# Shaping a nanobody against cytidylate kinase

The target is cytidylate kinase from Alphaproteobacteria, an enzyme that phosphorylates CMP. The nanobody's site lies mostly toward the target's C-terminus and combines strands, loops and the side of a helix.

Target sequence: MKPIIITIDGEAASGKGTIAKFIKKEFNFFHIDSGMYYRKIAKIIIEKKIVLNKKKEISDFIEKYKKIDFTNNKSLRSLKISKKSSEIAKIKKIRNLINLNQKRLVKANLKKYPGFVIDGRDIGSVVFKNADIKLYINTNQKIRAKRRYKELIDRGERIIYSNVLNEIKIRDEKDKNRKYSPLIIPENAIIIDNSCNLQNTKKLIKNLIIKKLSNKSKNANKYRKK

Starting nanobody sequence: QVQLQESGGGLVQAGGSLRVSCAASGRIGEPYGTAWFRQAPGKEREFLAAMSESDFTHYGDSVRGRFTISRDYAKNSVDLQLDGLRPEDTAVYYCAASDVPFVSALSDLFDYWGQGTQVTVSS

Predicted complex (target, then binder):
């Protein structure tokens, strides 16, 4: 049977990663965190003081780092790495490198898992346009800022709330206004309002996925045009 | 058991406007999402607009800018304002709802449907 592909798109700190991990646990899906790819590249750029201002510099970076190990590393969630990842997400060749690696990872694991859940910002609109289920997580900007602020404080960052709120606003504008792969609601997406209780959102998403898969099975087996 | 009732349809000249309303009777679980669809004879059901419980809205491409979804708290209804009507907008307009707080263009995800209200646009 062909594996199921689920995409989860949404704004920064919308809760899509937590939801993706929940789906991984409930359905034994392979989880790809698209944002970690950008953060890993951002960390390399920061640590090695790489400059990516010209087409040749970008091309040389792509060639040198085309086989980046994307396993989880420490310190990928800092404010500095988050800001850099947002900057490099505008670079088309960087996006293409990451998209290619995500597709390769799915292909390499097709026989190991009943499905895949990929969370990001353009997964359902660009990377996996034909995914079986496309989720878009809508969360109030103020709530997203509070969630990010708590994360940073818990990590020991010295930050004030207004700076975090401003960073969220800037990131939302960058994601929505990118020329390449803007943050948009994918065609045929299921939009989930995650502005309230995240625990309740997990339960509702589980039931929605079961319902969607049940309806897909009925349509494939019984529904026939003409 | 939830029952949805559409109202406000009718006959209108091209370029005119109508307002269709969706009222729920009985108990809808909280939170829930509400959507408007239409279906012309011989055509597939078409998504028009949806509104979440928190008033997030989403519109189908063919009606963006002409149709406006809104909530009337006094009547406990979700309404669709139809402006700039054209003969090709002639259809039965359906309200749909689900116990899940989502907004979707996919009609098979909605559990509750109204009987529909006819909108006819003459040239």

All structures and binding effects described here are computed predictions rather than measurements. Residues are numbered sequentially along each chain, without an antibody numbering scheme. Each step makes substitutions in the binding loops (CDR1, CDR2 and CDR3) of the running best and is compared with that design.

## Step 1: F56T + V100R

The binder's F56, in CDR2, rests against target N138 and I191, while V100, in CDR3, meets target L204. What happens when they become threonine and arginine?

The variant is predicted to bind worse, so the starting design stays. No reliable bound arrangement emerges. Losing the aromatic ring or putting a charge beside a leucine could each be responsible.

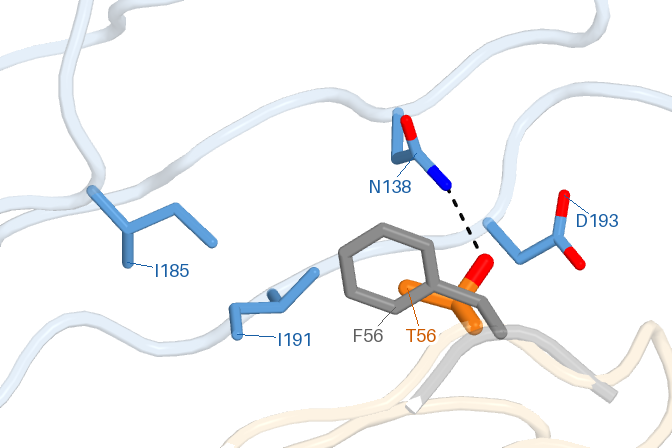
F56T is shown with the old side chain in gray, the new one in orange, and target N138, I185, I191 and D193 in blue. These views use one predicted model apiece and draw its polar contacts as dashes; some don't hold up in repeat predictions, and the text doesn't count them.

## Step 2: V100A + V103M

In CDR3, V100 touches target L204, and V103 lies against target I191, sharing a backbone hydrogen bond with it. What comes of shortening the first and lengthening the second?

The modelled interaction gets stronger, and both substitutions are carried forward. A100 and M103 keep those contacts, but the nanobody shifts. Its S52 and S54 engage target D193 more fully, and F56 trades target I191 for T139. This reseating may explain the gain, which cannot be assigned to either substitution alone.

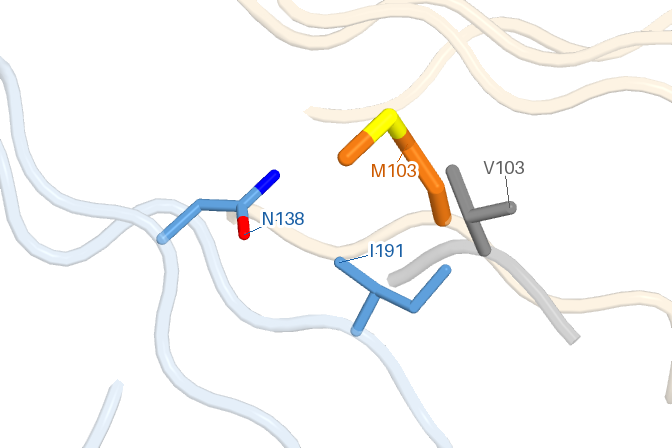
V103M appears beside target N138 and I191.

## Step 3: S104D

S104, in CDR3, only grazes target A189 and I190. How does aspartate fare here?

It is predicted to bind far worse and is dropped. The complex has no dependable pose, possibly because a larger, charged group would have to shed water beside nonpolar side chains.

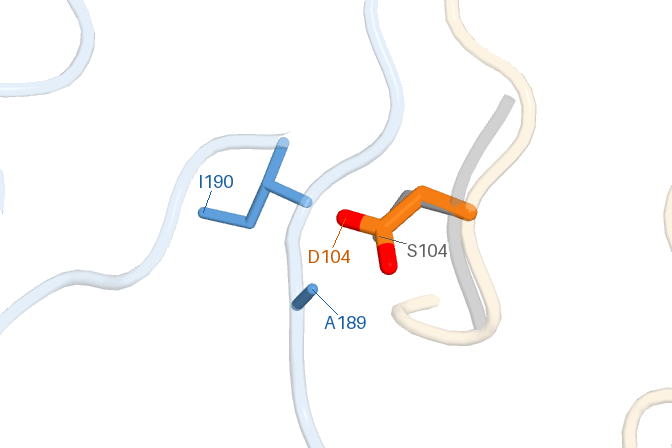
S104D is drawn with target A189 and I190.

## Step 4: S52T

S52, in CDR2, sits against target D193 and hydrogen bonds to it. What does threonine's extra methyl group do?

The modelled interaction gets far stronger, and S52T joins the running best. T52 keeps both kinds of contact with D193, while binder A100 now reaches target N200. Threonine branches close to the backbone, so it may fill the space more snugly and steady the loop.

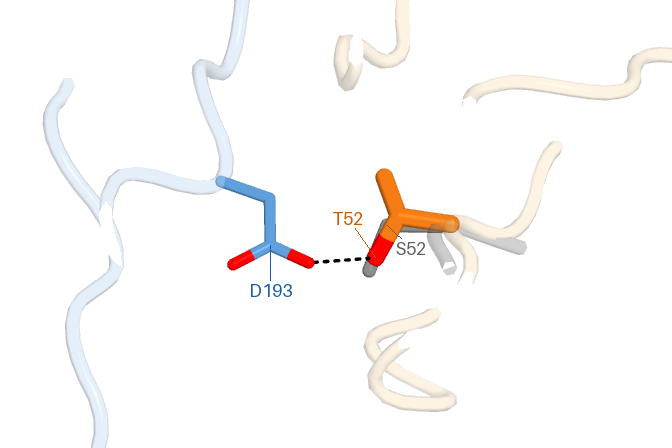
S52T is shown next to target D193.

## Step 5: P101F + S104A

In CDR3, P101 leans on target D193 and bonds to it backbone to backbone, while S104 now contacts target I190. What follows from phenylalanine and alanine at these positions?

This pair is predicted to bind far worse and is set aside. No trustworthy pose is found. A bulky ring replacing proline might disrupt the backbone pairing, although losing the serine hydroxyl could also matter.

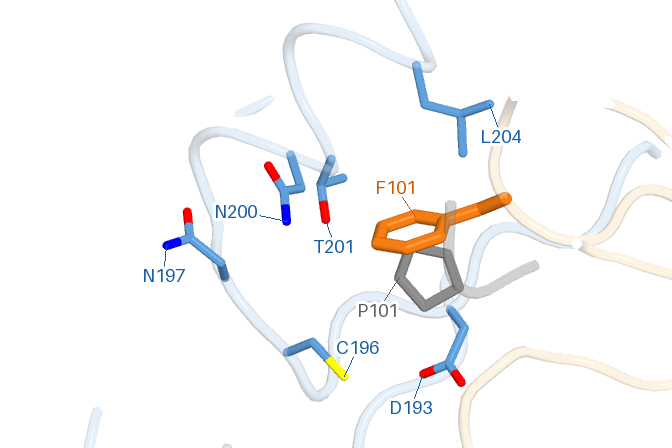
P101F appears among target D193, C196, N197, N200, T201 and L204.

## Step 6: H58L + F102N

H58, in CDR2, touches target I191, and F102, in CDR3, lies across target I190 and L204. How do leucine and asparagine compare with these rings?

The modelled interaction gets much weaker, and neither is kept. The nanobody cannot be placed with confidence. Polar asparagine is probably a poor partner for the hydrophobic patch, but its effect is not separated from that of H58L.

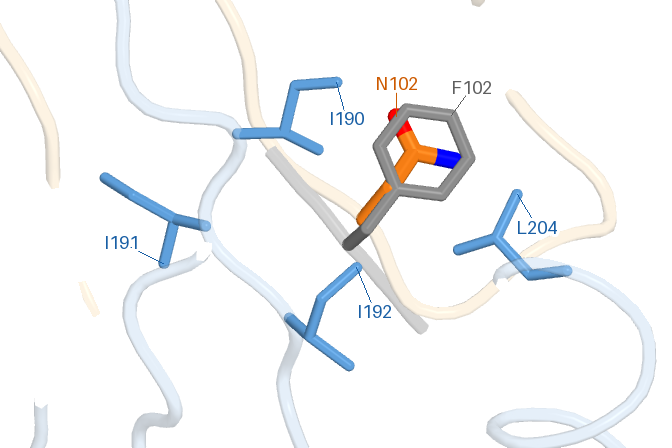
F102N is drawn with target I190, I191, I192 and L204.

## Step 7: Y32V + S54P

Y32, in CDR1, brushes target N197 and N200. S54, in CDR2, hydrogen bonds to target D193 through both backbone and side chain. What do valine and proline bring?

The design is predicted to bind far worse, leaving the running best unchanged. V32 has no consistent target contact, and P54 hardly reaches D193. Proline lacks both a hydroxyl and a backbone NH, so the lost hydrogen bonds are a likely cause, though Y32V may contribute.

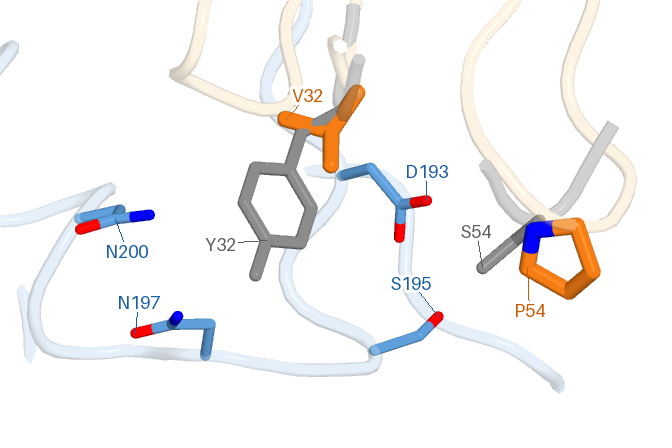
S54P and Y32V are shown with target D193, S195, N197 and N200.

## Step 8: H58Y

H58, in CDR2, rests on target I191. Does the larger ring of tyrosine make a difference?

Predicted binding is about the same, so histidine stays. Y58 reaches target I185 as well as I191, but binder D99 and A100 lose contacts with target N200, as does S104 with target I190. The gains and losses may cancel.

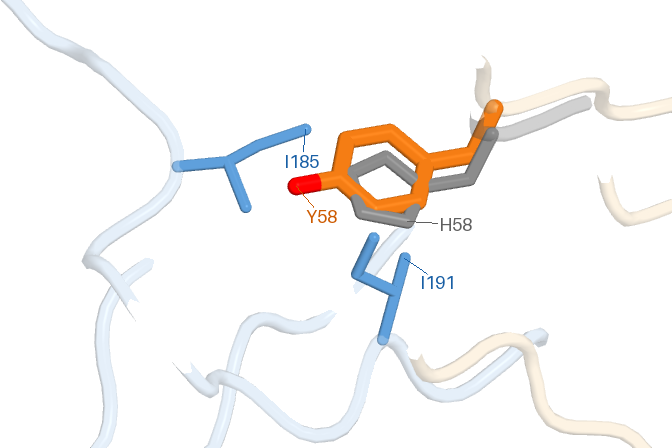
H58Y appears beside target I185 and I191.

## Step 9: T52K + F56Y

In CDR2, T52 touches and hydrogen bonds to target D193, while F56 covers target N138, T139 and D193. What happens with lysine near that aspartate and a hydroxyl on the ring?

The modelled interaction gets far weaker, and the pair is discarded. No convincing pose remains. Lysine could in principle form a salt bridge, but it may be too long for this spot. The tyrosine hydroxyl might also crowd its neighbours.

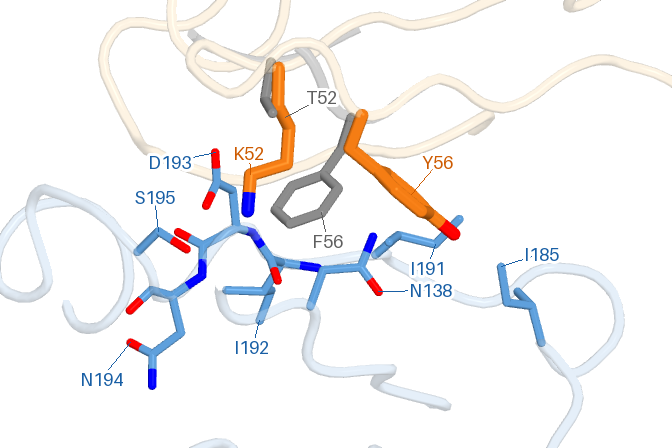
F56Y and T52K are laid onto the earlier design's pose, near target residues including N138, I191 and D193.

## Step 10: F56W + D99G

F56, in CDR2, contacts target N138, T139 and D193, and the backbone of D99, in CDR3, hydrogen bonds to target N200. How do tryptophan and glycine fare?

Together they are predicted to bind far worse, and neither is retained. W56 touches target N138, N140 and D193, while G99 only skims N200. Binder S104 and L109 lose contact with target I190 and L208, respectively. Glycine may loosen CDR3, or the larger ring may displace it indirectly.

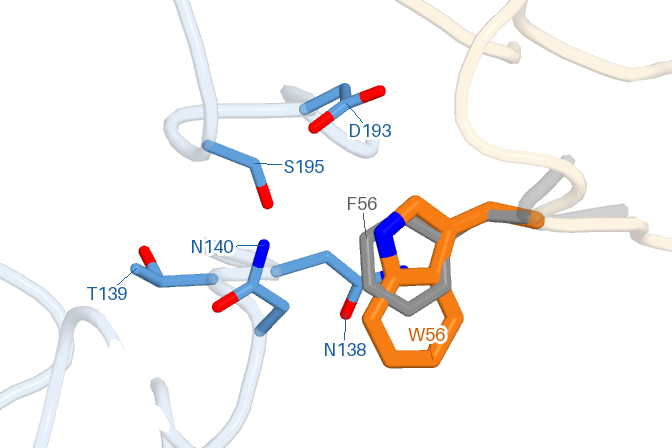
F56W is drawn with target N138, T139, N140, D193 and S195.

## Step 11: F56V + L106I

The ring of binder F56 lies against target N138, T139 and D193, and L106, in CDR3, meets target I190. What if both stay hydrophobic but change shape?

The modelled interaction gets much weaker, so the running best stands. The bound arrangement is uncertain. Valine probably cannot span the surface that phenylalanine covers, though isoleucine's different branching could also interfere.

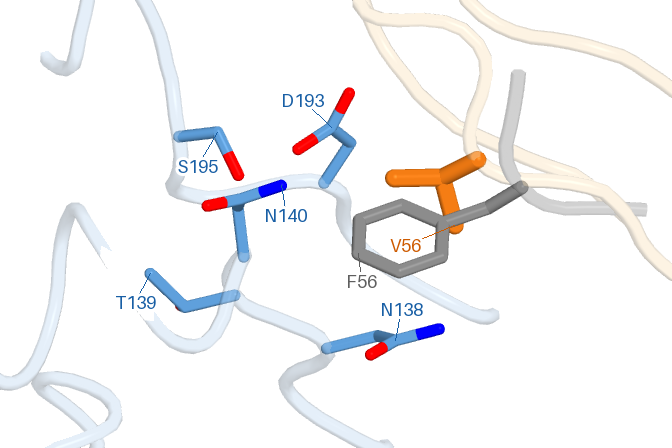
F56V appears with target N138, T139, N140, D193 and S195.

## Step 12: F102R

F102, in CDR3, nestles against target I190 and L204. What does arginine do in its place?

The variant is predicted to bind far worse and is not kept. It yields no reliable pose. Here the loss belongs to a single substitution, suggesting that this hydrophobic patch accommodates a charged group poorly.

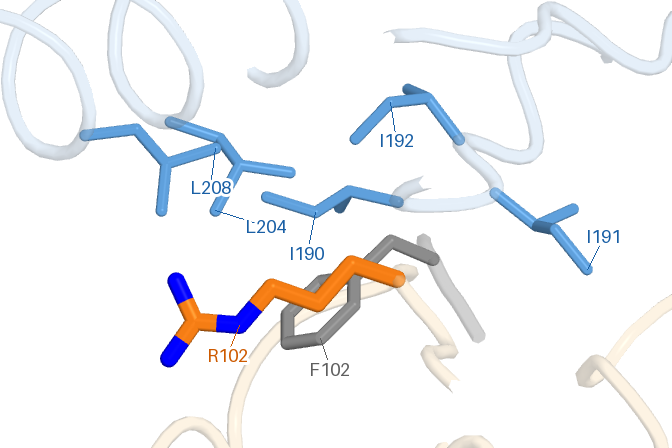
F102R is shown among target I190, I191, I192, L204 and L208.

## Step 13: D99P + F102I

In CDR3, D99 bonds to target N200 through its backbone, and F102 contacts target I190 and L204. What is the effect of proline and isoleucine?

The design is predicted to bind better and becomes the running best. P99 keeps the backbone bond, and I102 settles against target I190 and I192. Binder E30 gains a backbone hydrogen bond to target N197, while S104 eases away from I190. Proline may stiffen the loop while isoleucine preserves the hydrophobic fit, but their shares are unknown.

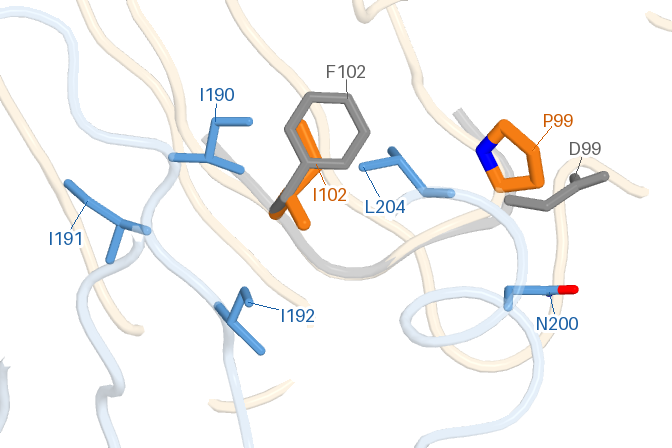
F102I and D99P are drawn with target I190, I191, I192, N200 and L204.

## Step 14: P31G + T52V

P31, in CDR1, rests on target C196, and T52, in CDR2, touches and hydrogen bonds to target D193. What happens without the proline ring and the threonine hydroxyl?

The modelled interaction is essentially unchanged, and the pair is not adopted. G31 scarcely meets C196, and V52 stays against D193 without the hydrogen bond. Binder I102 gains contact with target L204, and E30 bonds to target N197 through its side chain instead. Valine resembles threonine in shape, so branching may matter more than the hydroxyl, although the other changes could mask a loss.

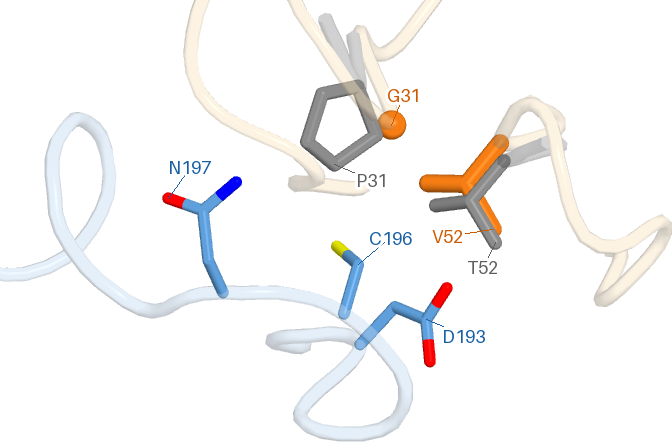
T52V and P31G appear with target D193, C196 and N197.

## Step 15: S104I

S104, in CDR3, makes only glancing contact with target A189 and I190. How does a larger hydrophobic residue suit these neighbours?

It is predicted to bind far worse, so serine stays. I104 does contact I190, and binder P101 gains contact with target D193, but I102 loses its hold on target I190 and I192. The added bulk seems to displace a more valuable interaction.

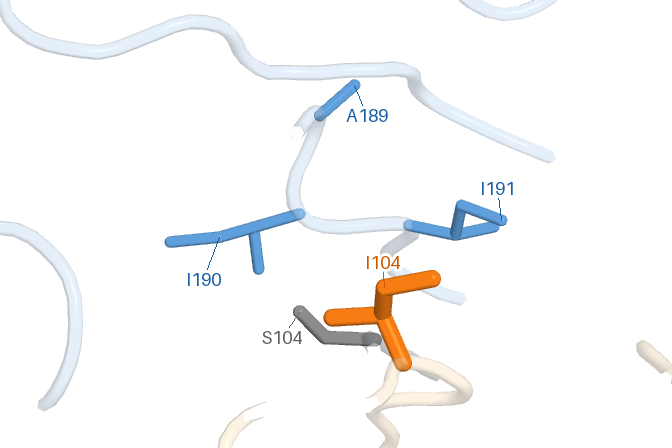
S104I is shown beside target A189, I190 and I191.

## Step 16: P101A

P101, in CDR3, shares a backbone hydrogen bond with target D193. What changes with alanine?

Predicted binding stays roughly level, and proline is retained. A101 makes the same bond, which suggests that the backbone matters more here than the ring.

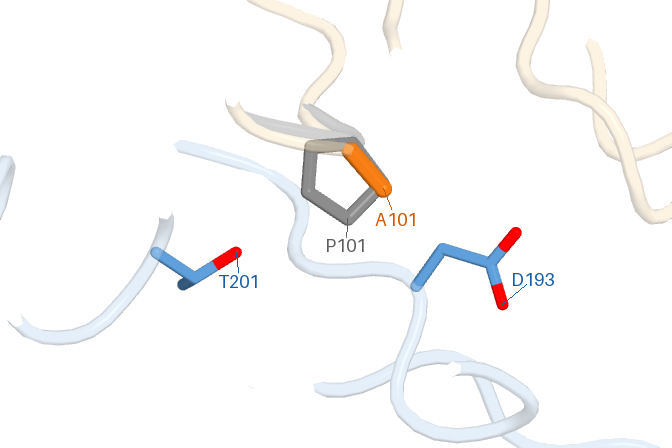
P101A is drawn with target D193 and T201.

## The resulting design: S52T + D99P + V100A + F102I + V103M

The overall best is the design from step 13. It has a confidently modelled interface and is predicted to bind far better than the starting nanobody.

Final sequence: QVQLQESGGGLVQAGGSLRVSCAASGRIGEPYGTAWFRQAPGKEREFLAAMTESDFTHYGDSVRGRFTISRDYAKNSVDLQLDGLRPEDTAVYYCAASPAPIMSALSDLFDYWGQGTQVTVSS

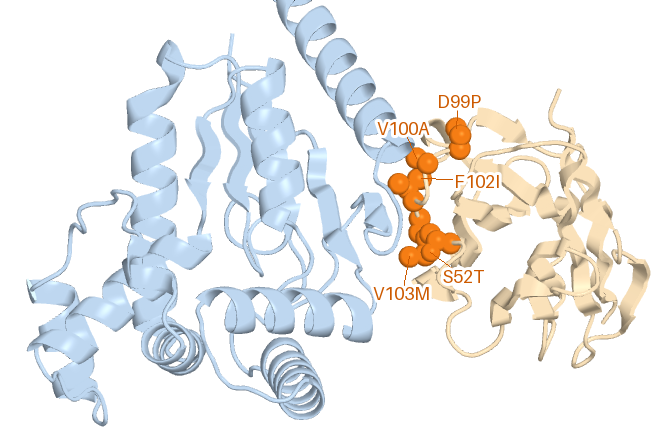
The whole final complex shows the target in pale blue and the binder in pale orange, with side chains that differ from the start as orange spheres.

## What this target wants from a binder

The predictions favor a CDR3 that follows the target's I190 to D193 strand, with binder positions 101 and 103 bonding to its backbone. Proline or alanine serves at 101. Hydrophobic side chains complete the fit: binder I102, M103, L106 and L109 together cover target I190, I191, I192 and L208. Along the target helix, P99 and a small A100 suit the surface around N200 and L204, though each arrives with another substitution.

In CDR2, the predictions favor compact residues around target D193, with a small branched side chain at 52 and a hydrogen bond donor at 54. Position 58 accepts histidine or tyrosine. Phenylalanine is the safest choice at 56, since every variant replacing it is predicted to bind worse, although none tests that position alone.

The models argue against charge at binder position 102, and against charge or bulk at 104, where even a lightly touching serine is hard to replace. Paired substitutions also cast doubt on lysine at 52, proline at 54, glycine at 99, arginine at 100, phenylalanine at 101 and asparagine at 102. A new contact is favored only as far as the existing hydrophobic fit and hydrogen bonding can accommodate it.